A phenylalanine sits on a loop just past a helix of our target, an SMI1/KNR4 family protein from Variovorax, offering an aromatic ring between nearby glutamates. Our 64-residue minibinder meets this ring with both of its helices. All structures here are computed, and each outcome is inferred from a model's assessment of the interface rather than measured.

Target sequence: MLIDELFSLLPRPAQPREQGTAAKWGTVTSKLGGPLPTDYMQFVDHYGSGTINGFLTVFNPFSSNPHVNLLDQVFVQLSALRELRTNFPNEFELPLFFEPGGLLPWAASDDGDVFCWSTVGESGAWEVVTVPRSDSPERFKLSMSQFLARGLTGQVKSSALSPYFASGTGSFEPHPA

Starting binder: QSSISNARTFWRLIQKIIQLSNKGYRSGKKSKDKDKEIREALAELERFKERVFGGSSVLDFLLD

Predicted starting complex, target first:
């Protein structure tokens, strides 16, 4: 499984919060118009809601916190990206979900970096696109779990990642109750 | 200022507000200092919009 690389680097929490289950995903994927990447769904099922290295929060559609919930944050971040494109069309021209191949946000950092999929082709083939807070978008030929794992080991460099994100073994901090 | 510099400033200001709201929510009732930071960030965005666009309405998706 693609997520196995990440499992080896980011210990799963003993007390995960707001985990996904097979029964819960159907409503989410129906609202988004299709399946999500398997490694993303496995991430939510195994880790629940939390923050990686005190920096990066992967959105979770089962979170009761609207600042973590995938569907709420997809709305907020797509709204922000539309404002960016509308007001600066020569500087930001990328398609946005639900447009074909449009960016779909899946995480944000505490510094305001946004992590998306480019939704080209089947969900198993979606690649990471970052929208850093202070730099141009970056494209990676990587799945979500590969991007996270290789960001932790320093094999991937991104201006959306803190230099301190490359910790080797990561720390996943579940959100408090 | 160049168009790319303005685009990056606009994006950064929006994201600052979003992330301050997230931190305030997760901090719970310690949010009085975060409320002030959010108001200051919103004022900064409004000044930017006046300088660059000649003013506009508040971006509703940024408000709680």
């Amino acid at each position: 499984m693609l997520i196995d690389e990440l499992f080896s680097l980011l210990p799963r929490p003993a007390q995960p919060r707001e985990q996904g289950t097979a029964a819960k995903w159907g409503t989410v994927t129906s609202k988004l118009g299709g399946p999500l990447p398997t490694d993303y769904m496995q991430f939510v099922d195994h880790y629940g809601s939390g923050t990686i290295n005190g920096f990066l929060t992967v959105f979770n559609p089962f979170s009761s916190n609207p600042h973590v919930n995938l569907l709420d944050q997809v709305f907020v971040q797509l709204s922000a990206l539309r404002e960016l494109r509308t007001n600066f069309p020569n500087e930001f021209e990328l398609p946005l979900f639900f447009e074909p191949g449009g960016l779909l946000p899946w995480a944000a950092s505490d510094d305001g970096d946004v992590f998306c999929w480019s939704t080209v082709g089947e969900s198993g083939a979606w690649e990471v696109v970052t929208v850093p807070r202070s730099d141009s978008p970056e494209r990676f030929k990587l799945s979500m779990s590969q991007f996270l794992a290789r960001g932790l080991t320093g094999q991937v460099k991104s201006s959306a990642l803190s230099p301190y994100f490359a910790s080797g073994t990561g720390s996943f901090e579940p959100h408090p109750a | 200022q160049s168009s790319i510099s303005n685009a990056r400033t606009f994006w950064r200001l929006i994201q600052k507000i979003i992330q301050l709201s997230n931190k305030g929510y997760r901090s719970g009732k310690k949010s009085k200092d975060k409320d002030k930071e959010i108001r200051e960030a919103l004022a900064e965005l409004e000044r930017f919009k006046e300088r660059v666009f000649g003013g506009s309405s508040v971006l509703d998706f940024l408000l709680d």

That ring is Phe88. Residues numbered above 64 are the target's, and the rest are the binder's unless stated otherwise. Each mutant is made from, and compared with, the parent, meaning the best design so far.

## Mutant 1

Problem. Ile4 touches Glu91, Arg12 lies against Arg133, Leu59 meets Glu83, and Asp64 grazes His67. What does Ile4→Leu/Arg12→Val/Leu59→Phe/Asp64→Thr do?

Solution. Predicted binding is about the same, so the parent stays. Leu4, Val12 and Phe59 keep their partners, while Thr64 has none. These positions seem to allow some variety.

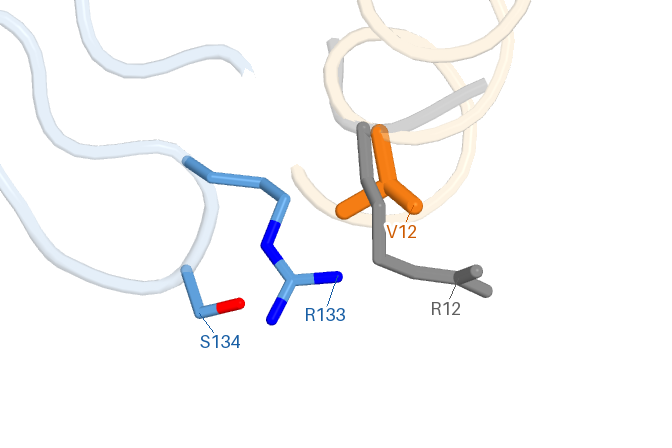
Arg12→Val beside Arg133 and Ser134, with the old side chain gray, the new one orange and target residues blue. Dashes in these pictures mark polar contacts in a single prediction; the discussion ignores those that don't recur across predictions.

## Mutant 2

Problem. Ser3 hydrogen-bonds to Glu91, and Lys23, further along the first helix, touches Asp110. How does Ser3→Arg/Lys23→Ile fare?

Solution. There is no clear predicted gain or loss, and neither change is kept. Ile23 still touches Asp110. Arg3 leaves Glu91, suggesting that the serine's hydrogen bond is dispensable.

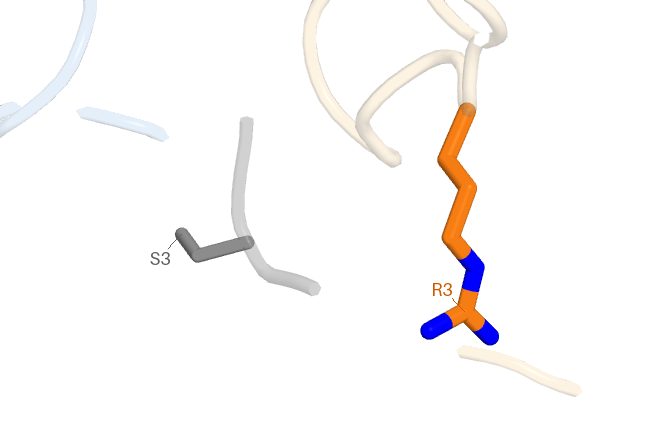
Ser3→Arg, with the old binder overlaid on the new pose and no target residue near enough to draw.

## Mutant 3

Problem. Trp11 nestles among Ala80, Leu81, Leu84, Val114, Val131 and Arg133, and hydrogen-bonds to the Pro132 backbone. What happens with Ser3→Arg/Trp11→Tyr, which also replaces the serine at Glu91?

Solution. Predicted binding holds level, and the parent stays. Tyr11 loses Val114 and the backbone bond but keeps the other contacts. A smaller aromatic ring apparently suffices in this largely hydrophobic pocket.

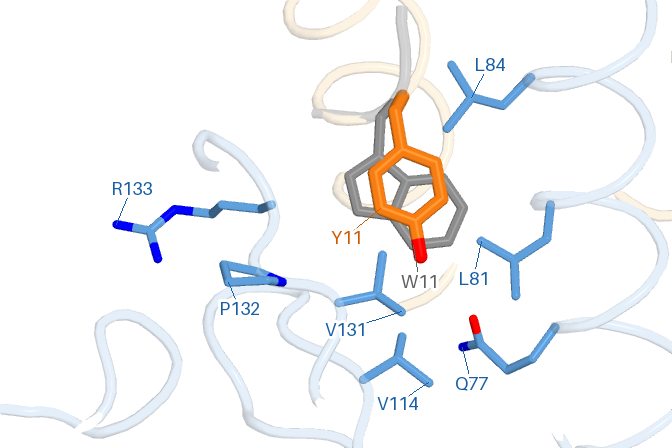
Trp11→Tyr among target Leu81, Leu84, Val114, Val131 and Pro132.

## Mutant 4

Problem. Ser3 bonds to Glu91, while Ser57, in the binder's tail, has no lasting target contact. What of Ser3→Arg/Ser57→Glu?

Solution. The pair is predicted to be roughly neutral and is dropped. Neither new side chain settles on the target, though Ser5 now hydrogen-bonds to Glu91, perhaps standing in for Ser3.

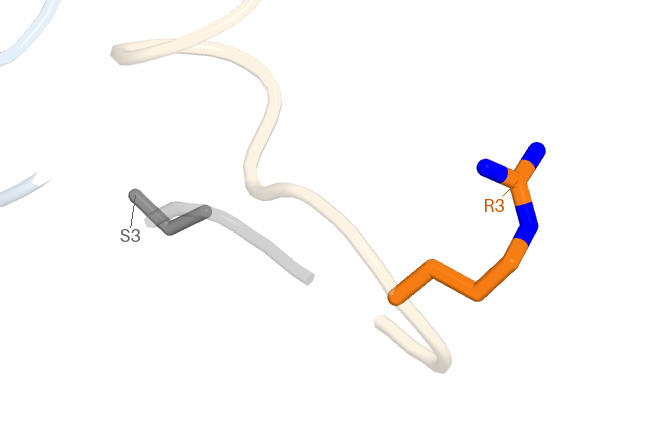
Ser3→Arg, with the old binder superimposed on the new pose and no target residue within drawing range.

## Mutant 5

Problem. Ala7 touches Phe88 and Glu91, Gln19 touches Asp110 and Gly112, and Ile17 and Ser57 have no regular target partner. What follows from Ala7→Met/Ile17→Val/Gln19→Arg/Ser57→Glu?

Solution. This mutant is predicted to improve binding and becomes the parent. Met7 additionally reaches Leu84, and Arg19 rests against Asp110. Fuller hydrophobic packing and a positive charge beside an acid could both help, but neither is tested alone.

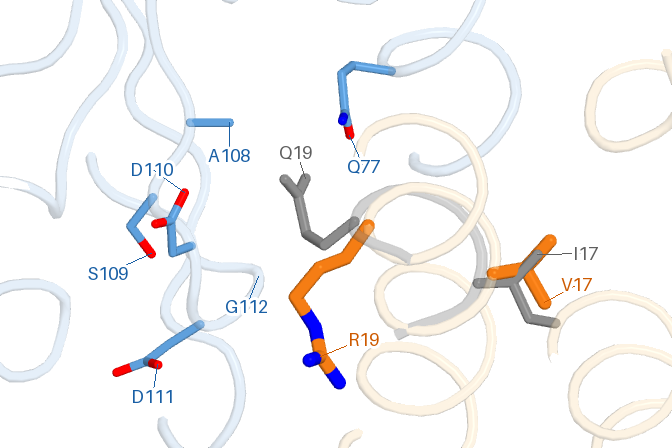
Gln19→Arg and Ile17→Val, with target Gln77, Asp110, Asp111 and Gly112.

## Mutant 6

Problem. Ser3 bonds to Glu91, Arg8 pairs with Asp135 and bonds to Ser136, and Ile14 grazes Ala80. In the tail, Phe61 covers Ser79, Ala80 and Glu83. How does Ser3→Thr/Arg8→Thr/Ile14→Phe/Phe61→Asp fare?

Solution. A large predicted loss rules it out. Thr3 keeps its bond and Phe14 gains packing, but Thr8 cannot form the salt bridge, and both Asp61 and Leu59 leave the target. A carboxylate near Glu83 may drive the tail away.

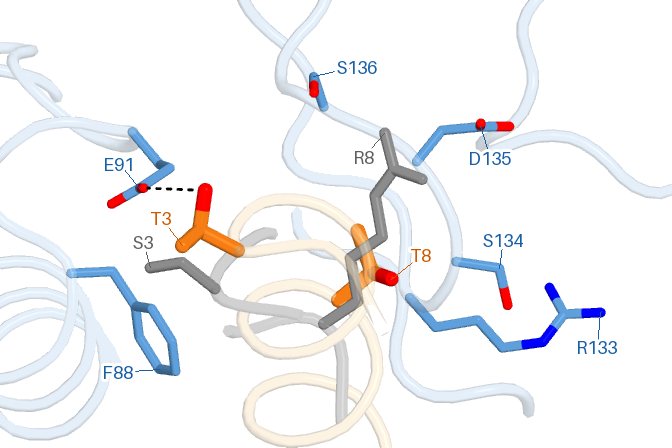
Arg8→Thr and Ser3→Thr, with target Glu91, Ser134, Asp135 and Ser136.

## Mutant 7

Problem. Phe10 contacts Glu83, Leu84, Asn87 and Phe88, sharing the last two with Phe53 of the second helix. Arg8 pairs with Asp135, and Ile18 touches Val76. What does Arg8→Val/Phe10→Tyr/Ile18→Thr/Phe53→Tyr do?

Solution. It is predicted to impair binding greatly, and the parent stays. Tyr10 hydrogen-bonds to Glu83 and Tyr53 to the Asn87 backbone, but Tyr10 loses Leu84, Thr18 loses Val76, and the Asp135 salt bridge goes. The new polar bonds apparently cannot repay those losses.

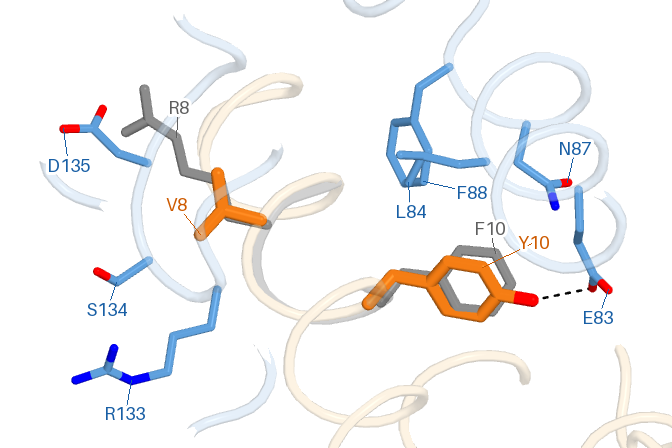
Phe10→Tyr and Arg8→Val, with target Glu83, Leu84, Phe88 and Asp135.

## Mutant 8

Problem. Gln15 hydrogen-bonds to Gln77 and touches Gly112. Met7 and Phe53 contact Phe88, and Phe61 lies on the target helix. What comes of Met7→Asn/Gln15→Trp/Phe53→His/Phe61→Asn?

Solution. The predicted loss is large, and nothing is kept. The binder cannot be placed reliably, so contacts offer no explanation. Making three hydrophobic side chains polar is one plausible cause.

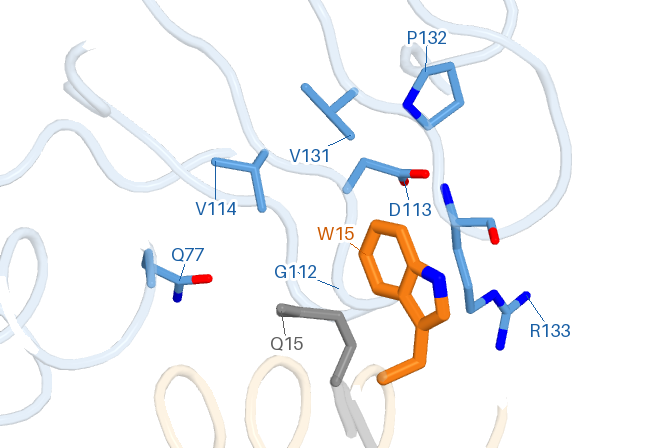
Gln15→Trp, with target Gln77, Gly112, Val114 and Arg133.

## Mutant 9

Problem. Asn6 and Phe53 touch Phe88, Arg8 pairs with Asp135, and Gln15 bonds to Gln77. Where does Asn6→Ser/Arg8→Ala/Gln15→Met/Phe53→Ile lead?

Solution. It brings a large predicted loss and is discarded. Ser6 and Ile53 keep their neighbours, but Ala8 and Met15 lose the polar bonds. Those bonds may matter, or isoleucine may substitute poorly for a flat ring.

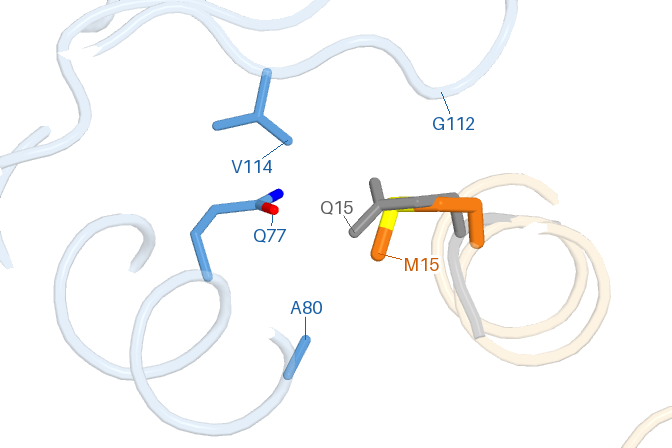
Gln15→Met near target Gln77, Ala80, Gly112 and Val114.

## Mutant 10

Problem. Phe10 lies against Glu83, Leu84, Asn87 and Phe88, and Leu59 also touches Glu83. What should we expect of Phe10→Asn/Leu59→Ser?

Solution. The pair is predicted to impair binding, so the parent stays. Asn10 hydrogen-bonds to Asn87 and Ser59 to Glu83, while Phe61 loses Glu83. Small polar groups bury less surface, and their bonds probably gain little over bonds to water.

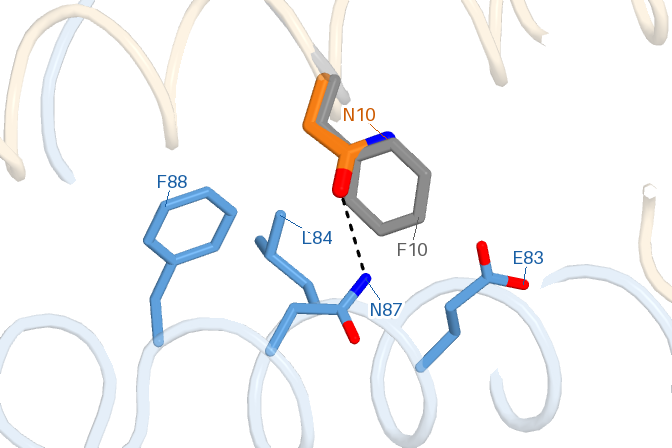
Phe10→Asn beside target Glu83, Leu84, Asn87 and Phe88.

## Mutant 11

Problem. Arg12 rests on Arg133, and Ile14 only brushes Ala80. Does Arg12→Leu/Ile14→Thr matter?

Solution. It gives a predicted loss and is dropped. Both positions keep their contacts, and Phe10 loses Asn87, which explains little. Since position 12 accepted valine earlier, suspicion falls on Thr14, which may weaken the binder's own helix or packing.

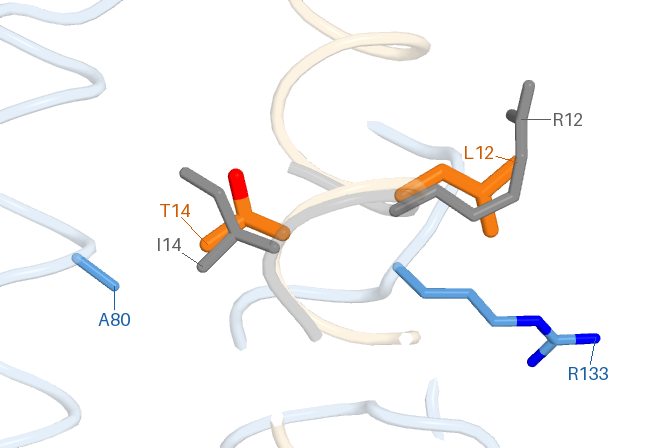
Arg12→Leu and Ile14→Thr, with target Ala80 and Arg133.

## Mutant 12

Problem. Gln15 bonds to Gln77, and Phe53 leans on Asn87 and Phe88. How does Gln15→Ile/Phe53→Asp fare?

Solution. These changes are predicted to impair binding severely and are not kept. Ile15 retains Gly112 without the Gln77 bond, Asp53 comes off the target, and Leu59 loses Glu83. Aspartate probably suits the Phe88 surface badly, though either change could be responsible.

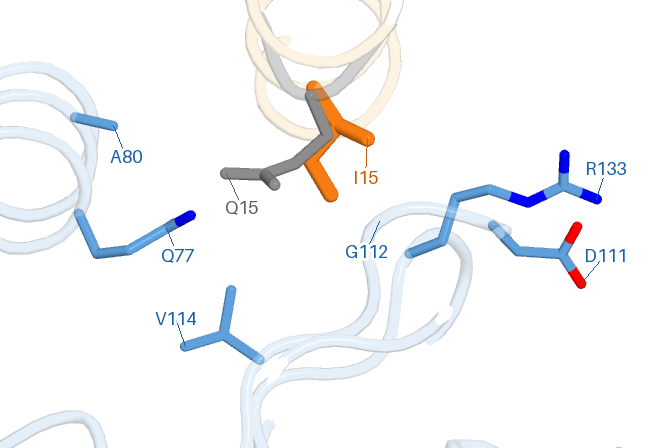
Gln15→Ile near target Gln77, Gly112 and Val114.

## Mutant 13

Problem. Tyr25 lies along Asn65, Pro66 and His67, and Phe61 along Ser79, Ala80 and Glu83. What does Tyr25→Ser/Phe61→His do?

Solution. A predicted loss leaves the parent in place. Neither replacement holds the target, and Leu59 slips from Glu83. The original rings may secure the edges of the interface.

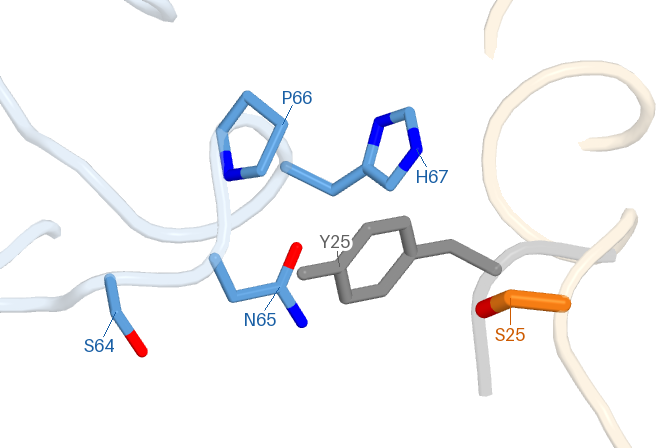
Tyr25→Ser beside target Asn65, Pro66 and His67.

## Mutant 14

Problem. Met7 touches Leu84, Phe88 and Glu91, and Arg12 touches Arg133. What follows from Met7→Phe/Arg12→Gln?

Solution. Predicted binding hardly moves, so the parent stays. Phe7 adds Phe92, and Gln12 hydrogen-bonds to Ser134 and the Arg133 backbone, while Arg8 loses its Ser136 bond. Methionine may already supply most of the useful packing here.

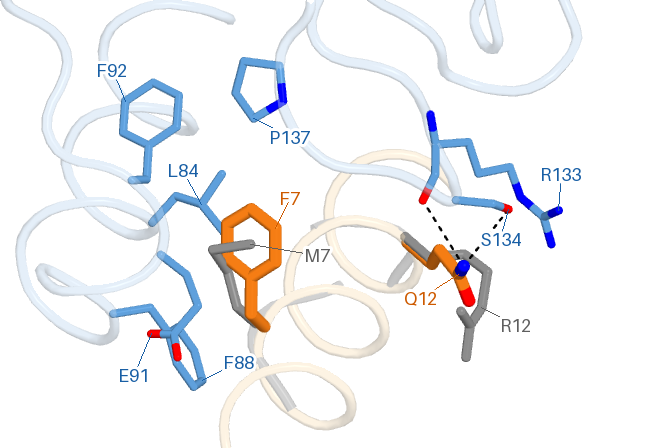
Met7→Phe and Arg12→Gln, with target Leu84, Phe88, Phe92, Arg133 and Ser134.

## Mutant 15

Problem. In this parent, neither Lys16 nor Lys23 on the first helix contacts the target consistently. What comes of Lys16→Asp/Lys23→Ile?

Solution. A predicted gain makes this the new parent. Asp16 forms a salt bridge with Arg133, and Ile23 touches Asp110. Asn22 and Arg26 gain hydrogen bonds, although Arg8 loses its salt bridge.

Asp16 may offset the crowding of positive charge where Arg12 and Arg19 approach Arg133. It is the likelier contributor, since Ile23 appeared without benefit in mutant 2, albeit in a different background.

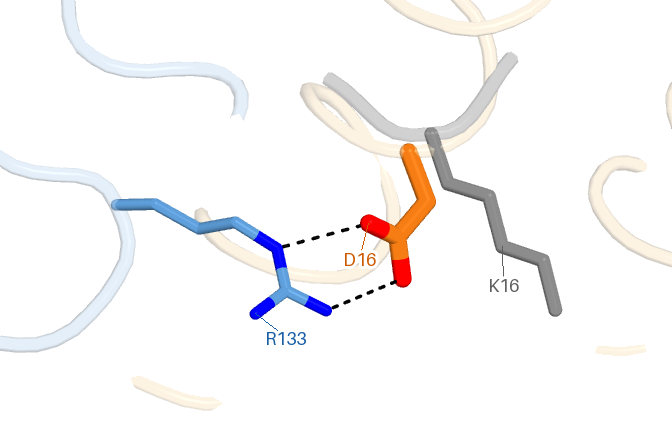
Lys16→Asp beside target Arg133.

## Mutant 16

Problem. Phe10 and Phe53 contact Asn87 and Phe88, Arg12 sits against the similarly charged Arg133, and Gln15 bonds to Gln77. What does Phe10→Val/Arg12→Pro/Gln15→Ser/Phe53→Leu do?

Solution. It is predicted to impair binding greatly and is discarded. No dependable arrangement emerges from which to read contacts. Proline may disrupt the first helix, while the smaller side chains probably remove packing.

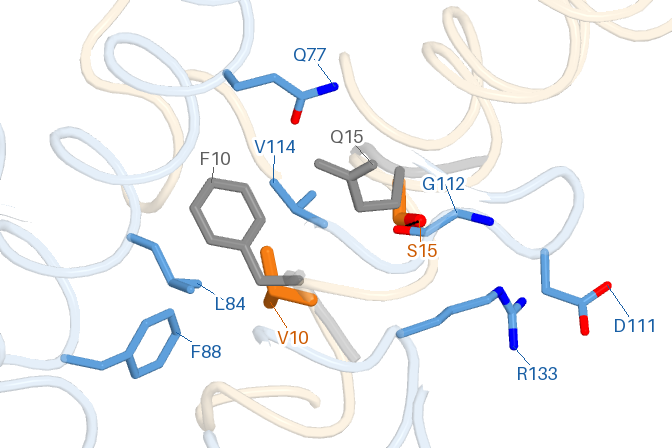
Phe10→Val and Gln15→Ser, with target Gln77, Leu84, Phe88 and Gly112.

## Mutant 17

Problem. Arg26 pairs with Asp110, hydrogen-bonds to the target's Thr57 and touches His175. Phe61 covers Ser79, Ala80 and Glu83. How does Arg26→Tyr/Phe61→Met fare?

Solution. The result is a predicted loss, and the parent stays. Tyr26 touches target Thr57, His67, Val68 and His175 but makes neither polar bond. Met61 and Leu59 disengage, suggesting that hydrophobicity alone may not hold the tail down.

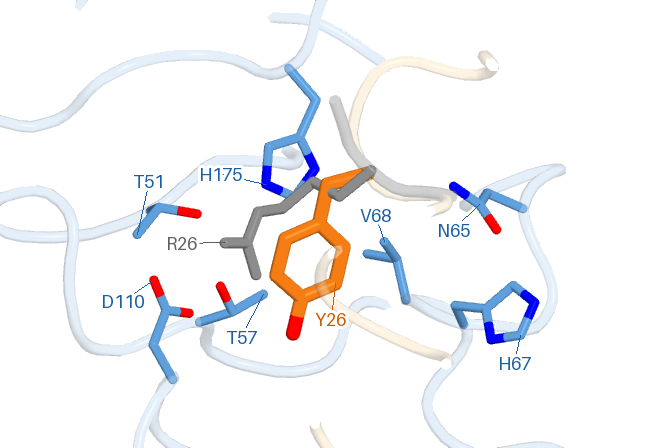
Arg26→Tyr among target Thr57, His67, Val68, Asp110 and His175.

## What this target wants

The best design overall is mutant 15, carrying Ala7→Met/Lys16→Asp/Ile17→Val/Gln19→Arg/Lys23→Ile/Ser57→Glu. It is predicted to bind better than the starting binder, with a confidently modelled interface.

Final binder: QSSISNMRTFWRLIQDVIRLSNIGYRSGKKSKDKDKEIREALAELERFKERVFGGSEVLDFLLD

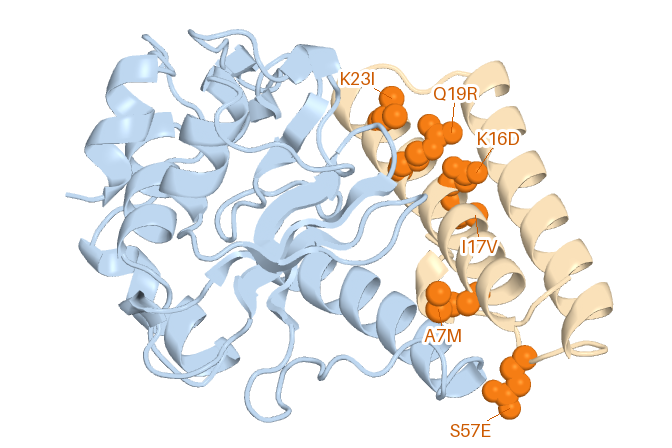
The final complex, with the target pale blue, the binder pale orange and side chains that differ from the start as orange spheres.

The predictions favor hydrophobic cover around Leu84 and Phe88, from methionine or phenylalanine at binder position 7 and phenylalanines at 10 and 53. They also favor tryptophan or tyrosine in the pocket at 11, Phe61 against the target helix, and Tyr25 beside His67.

Around this patch, they favor matched polar partners: Asp16 for Arg133, Arg19 and Arg26 near Asp110, Gln15 for Gln77, and Arg8 by Ser136. These preferences are inferred from combined changes, and Gln15 in particular never changes without Phe53.

Positions 3 and 12 appear more forgiving. The predictions argue against proline within the first helix, threonine at 14, and replacing the phenylalanines at 10, 53 or 61, even when the replacement offers a new hydrogen bond.